Client: The target is the archaeal small ribosomal subunit protein eS24: MELEIIKKKENPLLHRMEIEFVVRHPKERTPSRNEVRNLIGKNMGAEVERVIIDRMRTTFGMQLVKGYCKIYENVDFAKKIEPDFILIRHGLKEKKGE

The starting nanobody, numbered sequentially, is: QVQLQESGGGLVQAGGSLRLSCAASGRLSPNFTMGWFRQAPGKEREFVAAVRLIDGSTYYADSVKGRFTISRDNAKNTVFLQMNSLKPEDTAVYYCAGMNFGLLSSSPLAYSYWGKGTQVTVSS

Predicted structure:
Amino acid sequence: MELEIIKKKENPLLHRMEIEFVVRHPKERTPSRNEVRNLIGKNMGAEVERVIIDRMRTTFGMQLVKGYCKIYENVDFAKKIEPDFILIRHGLKEKKGE
Amino acid sequence: QVQLQESGGGLVQAGGSLRLSCAASGRLSPNFTMGWFRQAPGKEREFVAAVRLIDGSTYYADSVKGRFTISRDNAKNTVFLQMNSLKPEDTAVYYCAGMNFGLLSSSPLAYSYWGKGTQVTVSS
Repeated sequence: MELEIIKKKENPLLHRMEIEFVVRHPKERTPSRNEVRNLIGKNMGAEVERVIIDRMRTTFGMQLVKGYCKIYENVDFAKKIEPDFILIRHGLKEKKGE
Repeated sequence: QVQLQESGGGLVQAGGSLRLSCAASGRLSPNFTMGWFRQAPGKEREFVAAVRLIDGSTYYADSVKGRFTISRDNAKNTVFLQMNSLKPEDTAVYYCAGMNFGLLSSSPLAYSYWGKGTQVTVSS
């Protein structure tokens, strides 16, 4: 599976890089969010915990995933800025009562 | 926002040495990373070395390990590439590259800022 960067934008006020991406996976199953996070972190040189997938969509029959992610300067900025449901989805915050 | 200016390229005989400089200007985060890529005619741009300015962490391509050293002068937002034991296959245009937010990568996809390049030619 291969990463393609469509657009990069620096957001210094939010301490993050903002990325529109495509992941092509010919002859492979659709990658999970964590598999995509790991691929992005590897290519961009960031720890996976700093990579937040905002949204990601498959295109039927095209063997690709299109999405938007953010890479924070460190995980503490992600924890301050992202809503709780995103942090929980990424394993950066525990659900209440668990 | 960030401008990169290379200097120090030139012609050198095999076995010789050359030192490249890259000065960054503009709005750098404290976690700015600077590095070098090179491109020979008809080839893809190849990673050479990078350094994260805040902590001095370095990363080198295997092809240059032990011969090239990247260093920094944070007071001037400048990095240097000391190239020793040069070989004809080191002949290329050398590009300075940069990125914010504490990234450190050998992938050109990661880098947001690029200089215009400086020619290094190593004769036999």

Consultant: The structures are modeled, so every effect on binding is a prediction rather than a measurement.

Client: Binder G102, in CDR3, only grazes target G45 and R50. If I drop G102->R from the panel, do I miss a better binder?

Consultant: No, predicted binding declines. The arginine reaches target E73, but binder F101 loses target P12 and H15. A bulky replacement for glycine may displace its neighbor.

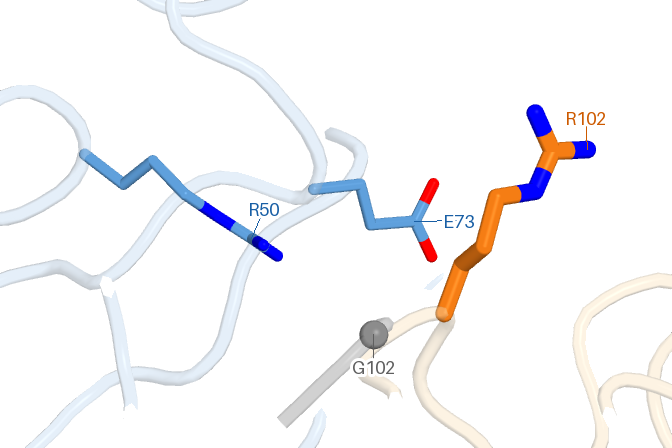
G102->R near target R50 and E73, with the old side chain gray, the new one orange and target residues blue. Here and below, any dashes link polar atoms that lie close in one sampled model; the description keeps to bonds found in a majority of the models.

Client: Binder L109 rests against target I5, and its backbone hydrogen-bonds to target K8. Does L109->Y outperform the current lead?

Consultant: No, it is predicted to underperform. Tyrosine keeps the backbone bond and loses I5, though that loss alone may not explain the result.

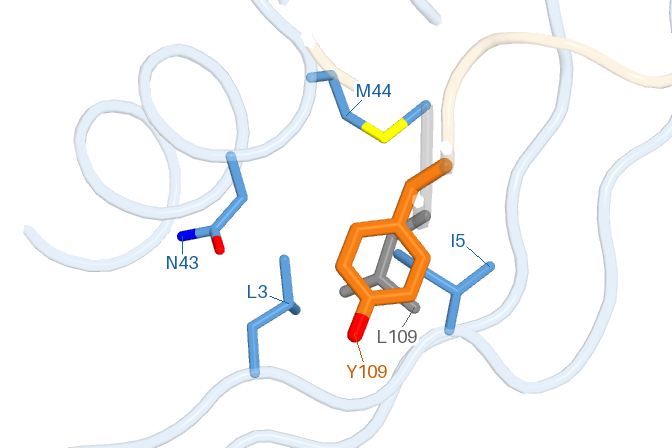
L109->Y with target L3, I5, N43 and M44.

Client: Binder F101 nestles among target E10, P12, H15, R16, M17 and E73, while binder L104, S105 and L109 meet target G45, N43/M44 and I5/K8, respectively. Is it correct that combining F101->K, L104->Y, S105->F and L109->E improves binding?

Consultant: No, predicted binding is far worse, and no reliable pose emerges. Losing the central ring is a plausible cause, but the four substitutions cannot be separated.

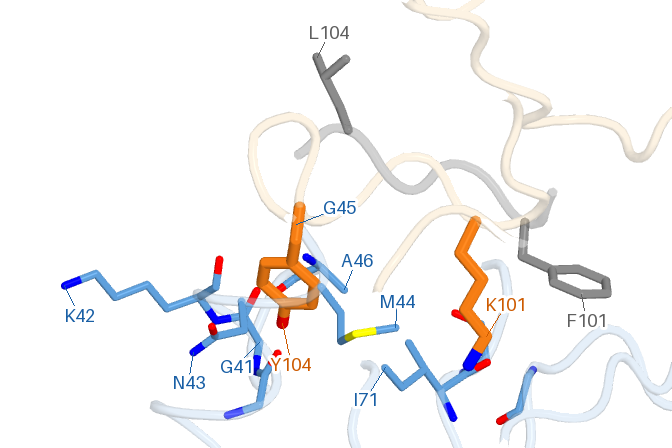
F101->K and L104->Y laid onto the earlier pose, near target M17, I40 through A46, I71 and Y72.

Client: Binder N100 hydrogen-bonds to target E10. Would you keep N100->D or drop it?

Consultant: Either way, predicted binding hardly shifts, so the lead stays. Aspartate puts like charges together, but its backbone bonds to E10, and binder N31 gains a bond to target H15, which may compensate.

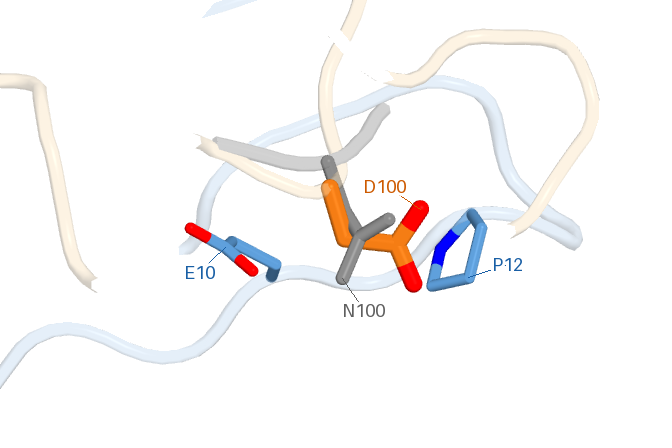
N100->D beside target E10 and P12, with the old binder laid onto the new pose.

Client: Binder A110 touches only target M44. Following A110->I, how does binding compare?

Consultant: It is predicted to improve, making this the current lead. Isoleucine reaches target I5, K8 and I19 as well as M44, probably filling a largely hydrophobic patch that alanine leaves open. Binder R52 and L104 also gain bonds to the target backbone at G45 and M44, respectively.

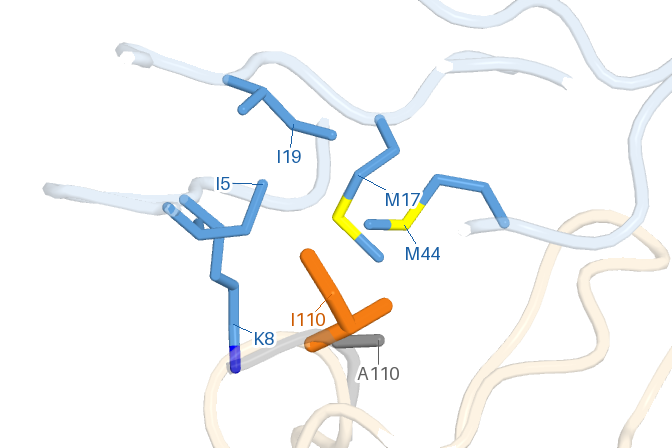
A110->I among target I5, K8, M17, I19 and M44, with the old binder laid onto the new pose.

Client: Binder Y113 hydrogen-bonds to target E10. Would skipping Y113->W cost me a better binder?

Consultant: No, modeled binding weakens. Tryptophan scarcely reaches E10, probably because its ring NH cannot sit where the tyrosine hydroxyl does.

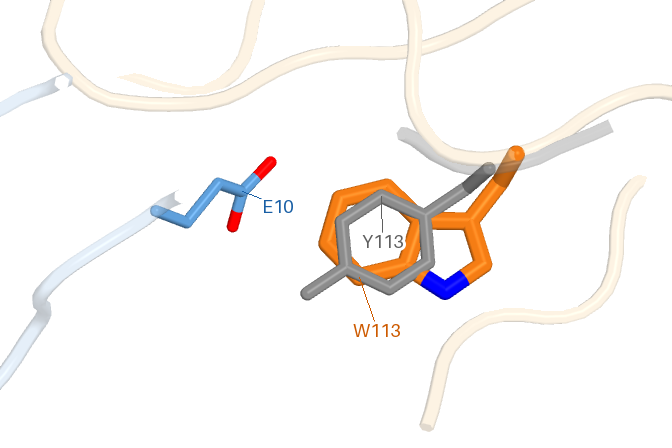
Y113->W beside target E10.

Client: Binder F101 sits by target H15 through M17, binder L103 meets target M17 and I71, and binder L109 and I110 share target I5 and K8. Does the mutant with F101->S, L103->M, L109->F and I110->V outperform the current lead?

Consultant: No, it is predicted to fall far behind, with no trustworthy pose. Shrinking residues 101 and 110 could remove much hydrophobic contact, though neither is tested alone here.

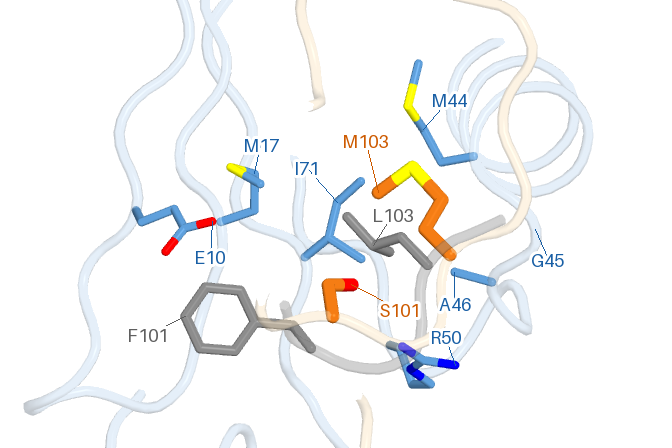
F101->S and L103->M laid onto the earlier pose, near target E10, M17, M44 through A46, R50 and I71.

Client: Binder N100 and S112 hydrogen-bond to target E10, and binder F101 and L103 share target M17. Is it fair to say that N100->T, F101->Y, L103->V and S112->R together bind better?

Consultant: No, expected binding is much worse, and the placement is uncertain. Both the polar and the hydrophobic contacts may suffer, but no single substitution can be blamed.

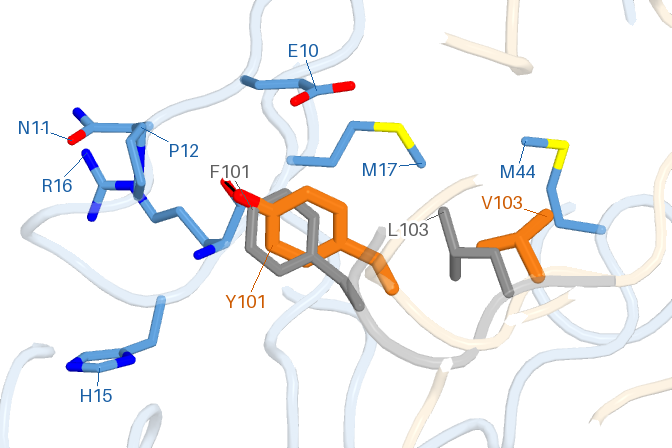
F101->Y and L103->V with target E10 through P12, H15 through M17, and M44.

Client: Next come F101->R, L104->R, I110->H and S112->G. The old binder residues meet target H15 through M17, the M44/G45 backbone, the I5/I19 patch and E10, respectively. Keep or drop?

Consultant: Drop it. Predicted binding suffers heavily, and no dependable pose remains. Three hydrophobic side chains turn polar or charged, which may suit this surface poorly.

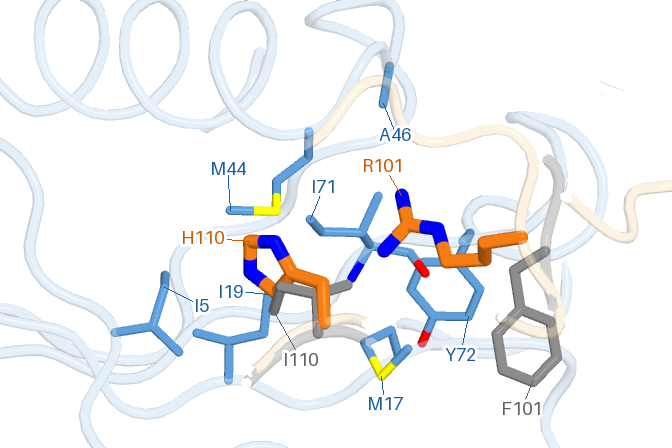
F101->R and I110->H laid onto the earlier pose, near target I5, M17, I19, M44, A46, I71 and Y72.

Client: Binder M99 just brushes target E10. How does M99->N compare with the current lead?

Consultant: Its predicted binding is far worse. Asparagine makes no lasting target contact, and binder N100 loses a hydrogen bond to E10. Those changes hardly explain so large a decline; perhaps methionine supports the loop's shape.

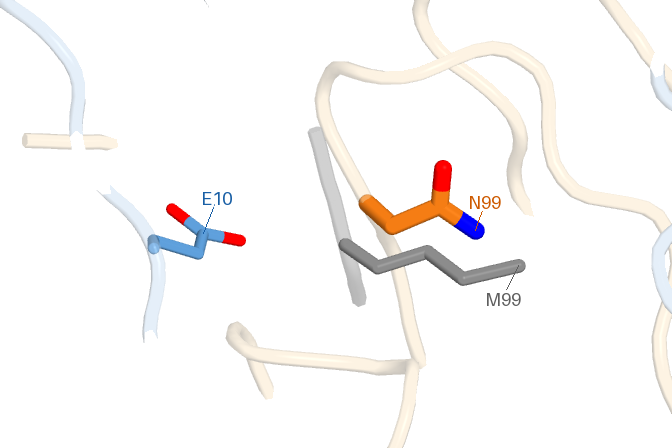
M99->N near target E10.

Client: Binder F101 still lies among target E10, P12, H15, R16, M17 and E73. I'm tempted to drop the single mutant F101->R. Would I miss an improvement?

Consultant: No, predicted binding falls sharply, leaving no credible pose. This isolates position 101: despite the nearby glutamates, the site seems to need a flat hydrophobic ring more than a positive charge.

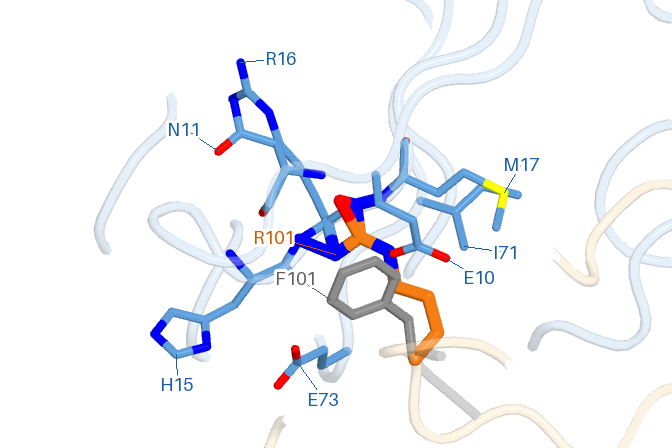
F101->R with target E10, N11, H15 through M17, I71 and E73.

Client: Binder L109 still touches target I5 and bonds through its backbone to target K8. Does L109->F alone outperform the current lead?

Consultant: Yes, it is predicted to, and it becomes the lead. The pose shifts, and the ring trades I5 for target M44 while the K8 bond survives. Ring-to-methionine packing may help. Tyrosine's poorer showing could reflect its hydroxyl or the alanine then at binder position 110.

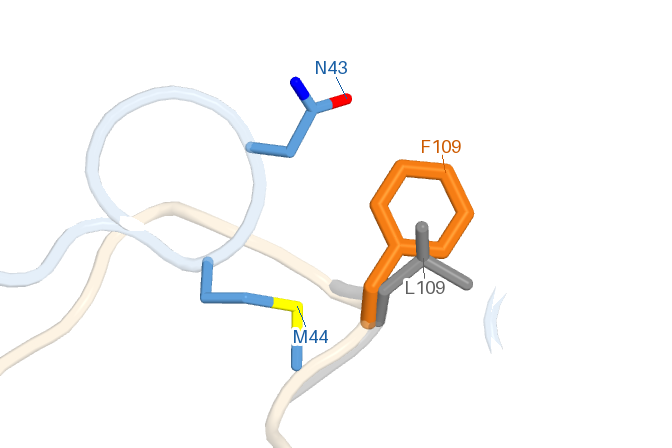
L109->F beside target N43 and M44, with the old binder laid onto the new pose.

Client: Now binder S29 touches target P12, binder F101 spans target H15 through M17 and I71 through E73, binder G102 bonds to target E73, and binder I110 meets target K8 and M44. Is it correct that S29->V, F101->V, G102->E and I110->M together do better?

Consultant: No, they are predicted to do far worse, without a settled pose. Losing the ring and placing glutamate near E73 are both suspects.

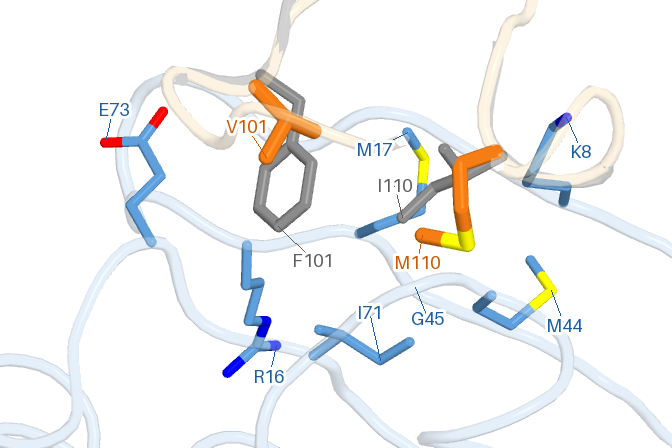
F101->V and I110->M laid onto the earlier pose, near target K8, R16, M17, M44, G45, I71 and E73.

Client: Binder N100 bonds to target E10, binder S105 and S107 bond to the target backbone at M44 and N43, and binder F109 meets target K8 and M44. Would you keep N100->R, S105->T, S107->Y and F109->E together?

Consultant: Keep them. Predicted binding improves, and all four carry forward. In a shifted pose, R100 forms a salt bridge with target E10. Y107 bonds to the backbone of target L3 and covers L3, I5, N43 and M44. T105 bonds to the N43 backbone, and E109 touches I5. Charge pairing and broader packing may both contribute, but the credit belongs to the set.

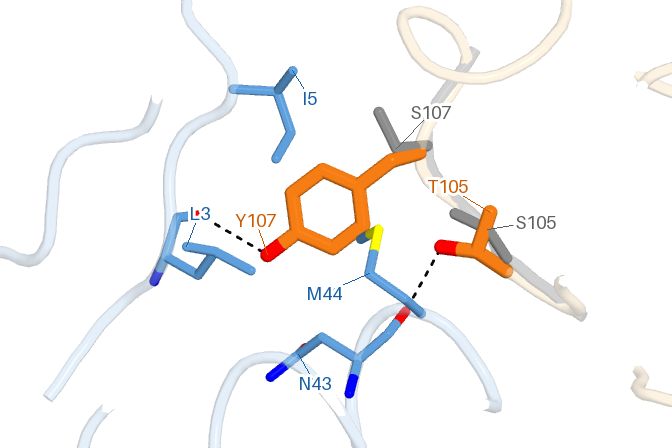
S107->Y and S105->T with target L3, I5, N43 and M44, with the old binder laid onto the new pose.

Client: Binder L104 and T105 bond to the target backbone from N43 through G45, and binder S112 and Y113 bond to target E10. What follows L104->G, T105->D, S112->Y and Y113->I?

Consultant: Modeled binding is far below the current lead's, with no convincing pose. Glycine may loosen the loop while two donors to E10 are altered, though the individual effects are unknown.

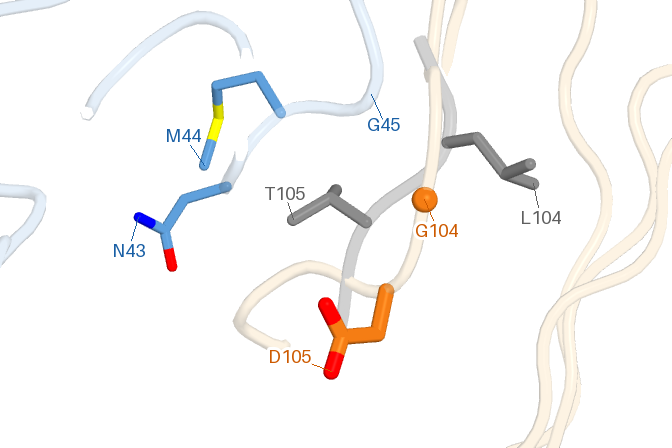
T105->D and L104->G laid onto the earlier pose, near target N43, M44 and G45.

Client: Binder I110 contacts target I5, K8, I19 and M44. Would dropping I110->M mean missing a better binder?

Consultant: No, it is predicted to bind about the same, so isoleucine stays. Methionine keeps those contacts and adds target M17, suggesting that either side chain fills the patch.

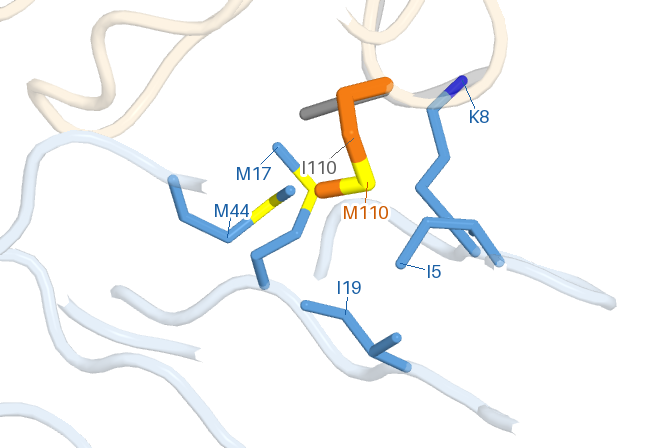
I110->M among target I5, K8, M17, I19 and M44.

Client: Which design is best overall?

Consultant: The one carrying N100->R, S105->T, S107->Y, L109->E and A110->I. It has a confidently modeled interface and is predicted to bind far better than the start: QVQLQESGGGLVQAGGSLRLSCAASGRLSPNFTMGWFRQAPGKEREFVAAVRLIDGSTYYADSVKGRFTISRDNAKNTVFLQMNSLKPEDTAVYYCAGMRFGLLTSYPEIYSYWGKGTQVTVSS

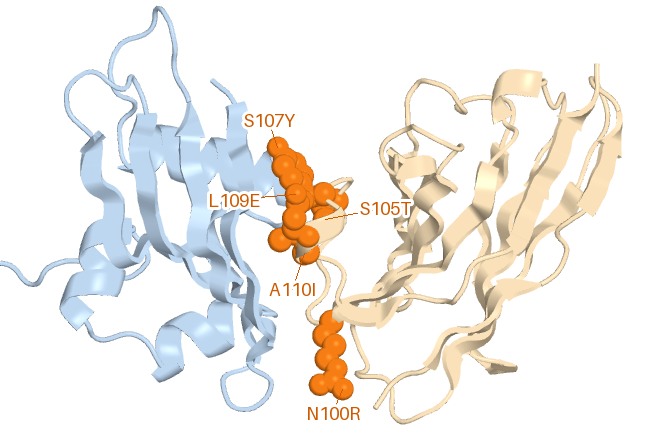
The final complex, target pale blue and binder pale orange, with side chains that differ from the start as orange spheres.

Client: What does this target want from a binder?

Consultant: The predictions favor a CDR3 with phenylalanine at 101, against target H15 through M17, and isoleucine or methionine at 110, against target I5, I19 and M44. Target E10 suits polar partners: binder Y113, S112 and R100. Binder L104 and T105 hold the target backbone at N43 through G45, and binder Y107 extends the packing toward target L3. Support for R100, T105, Y107 and E109 comes only as a group, and the preference at 109 seems to depend on its neighbors.

The predictions argue most strongly against replacing binder F101, since every mutant lacking it fares far worse, although only arginine is tested alone. They also disfavor asparagine at 99, arginine at 102 and tryptophan at 113.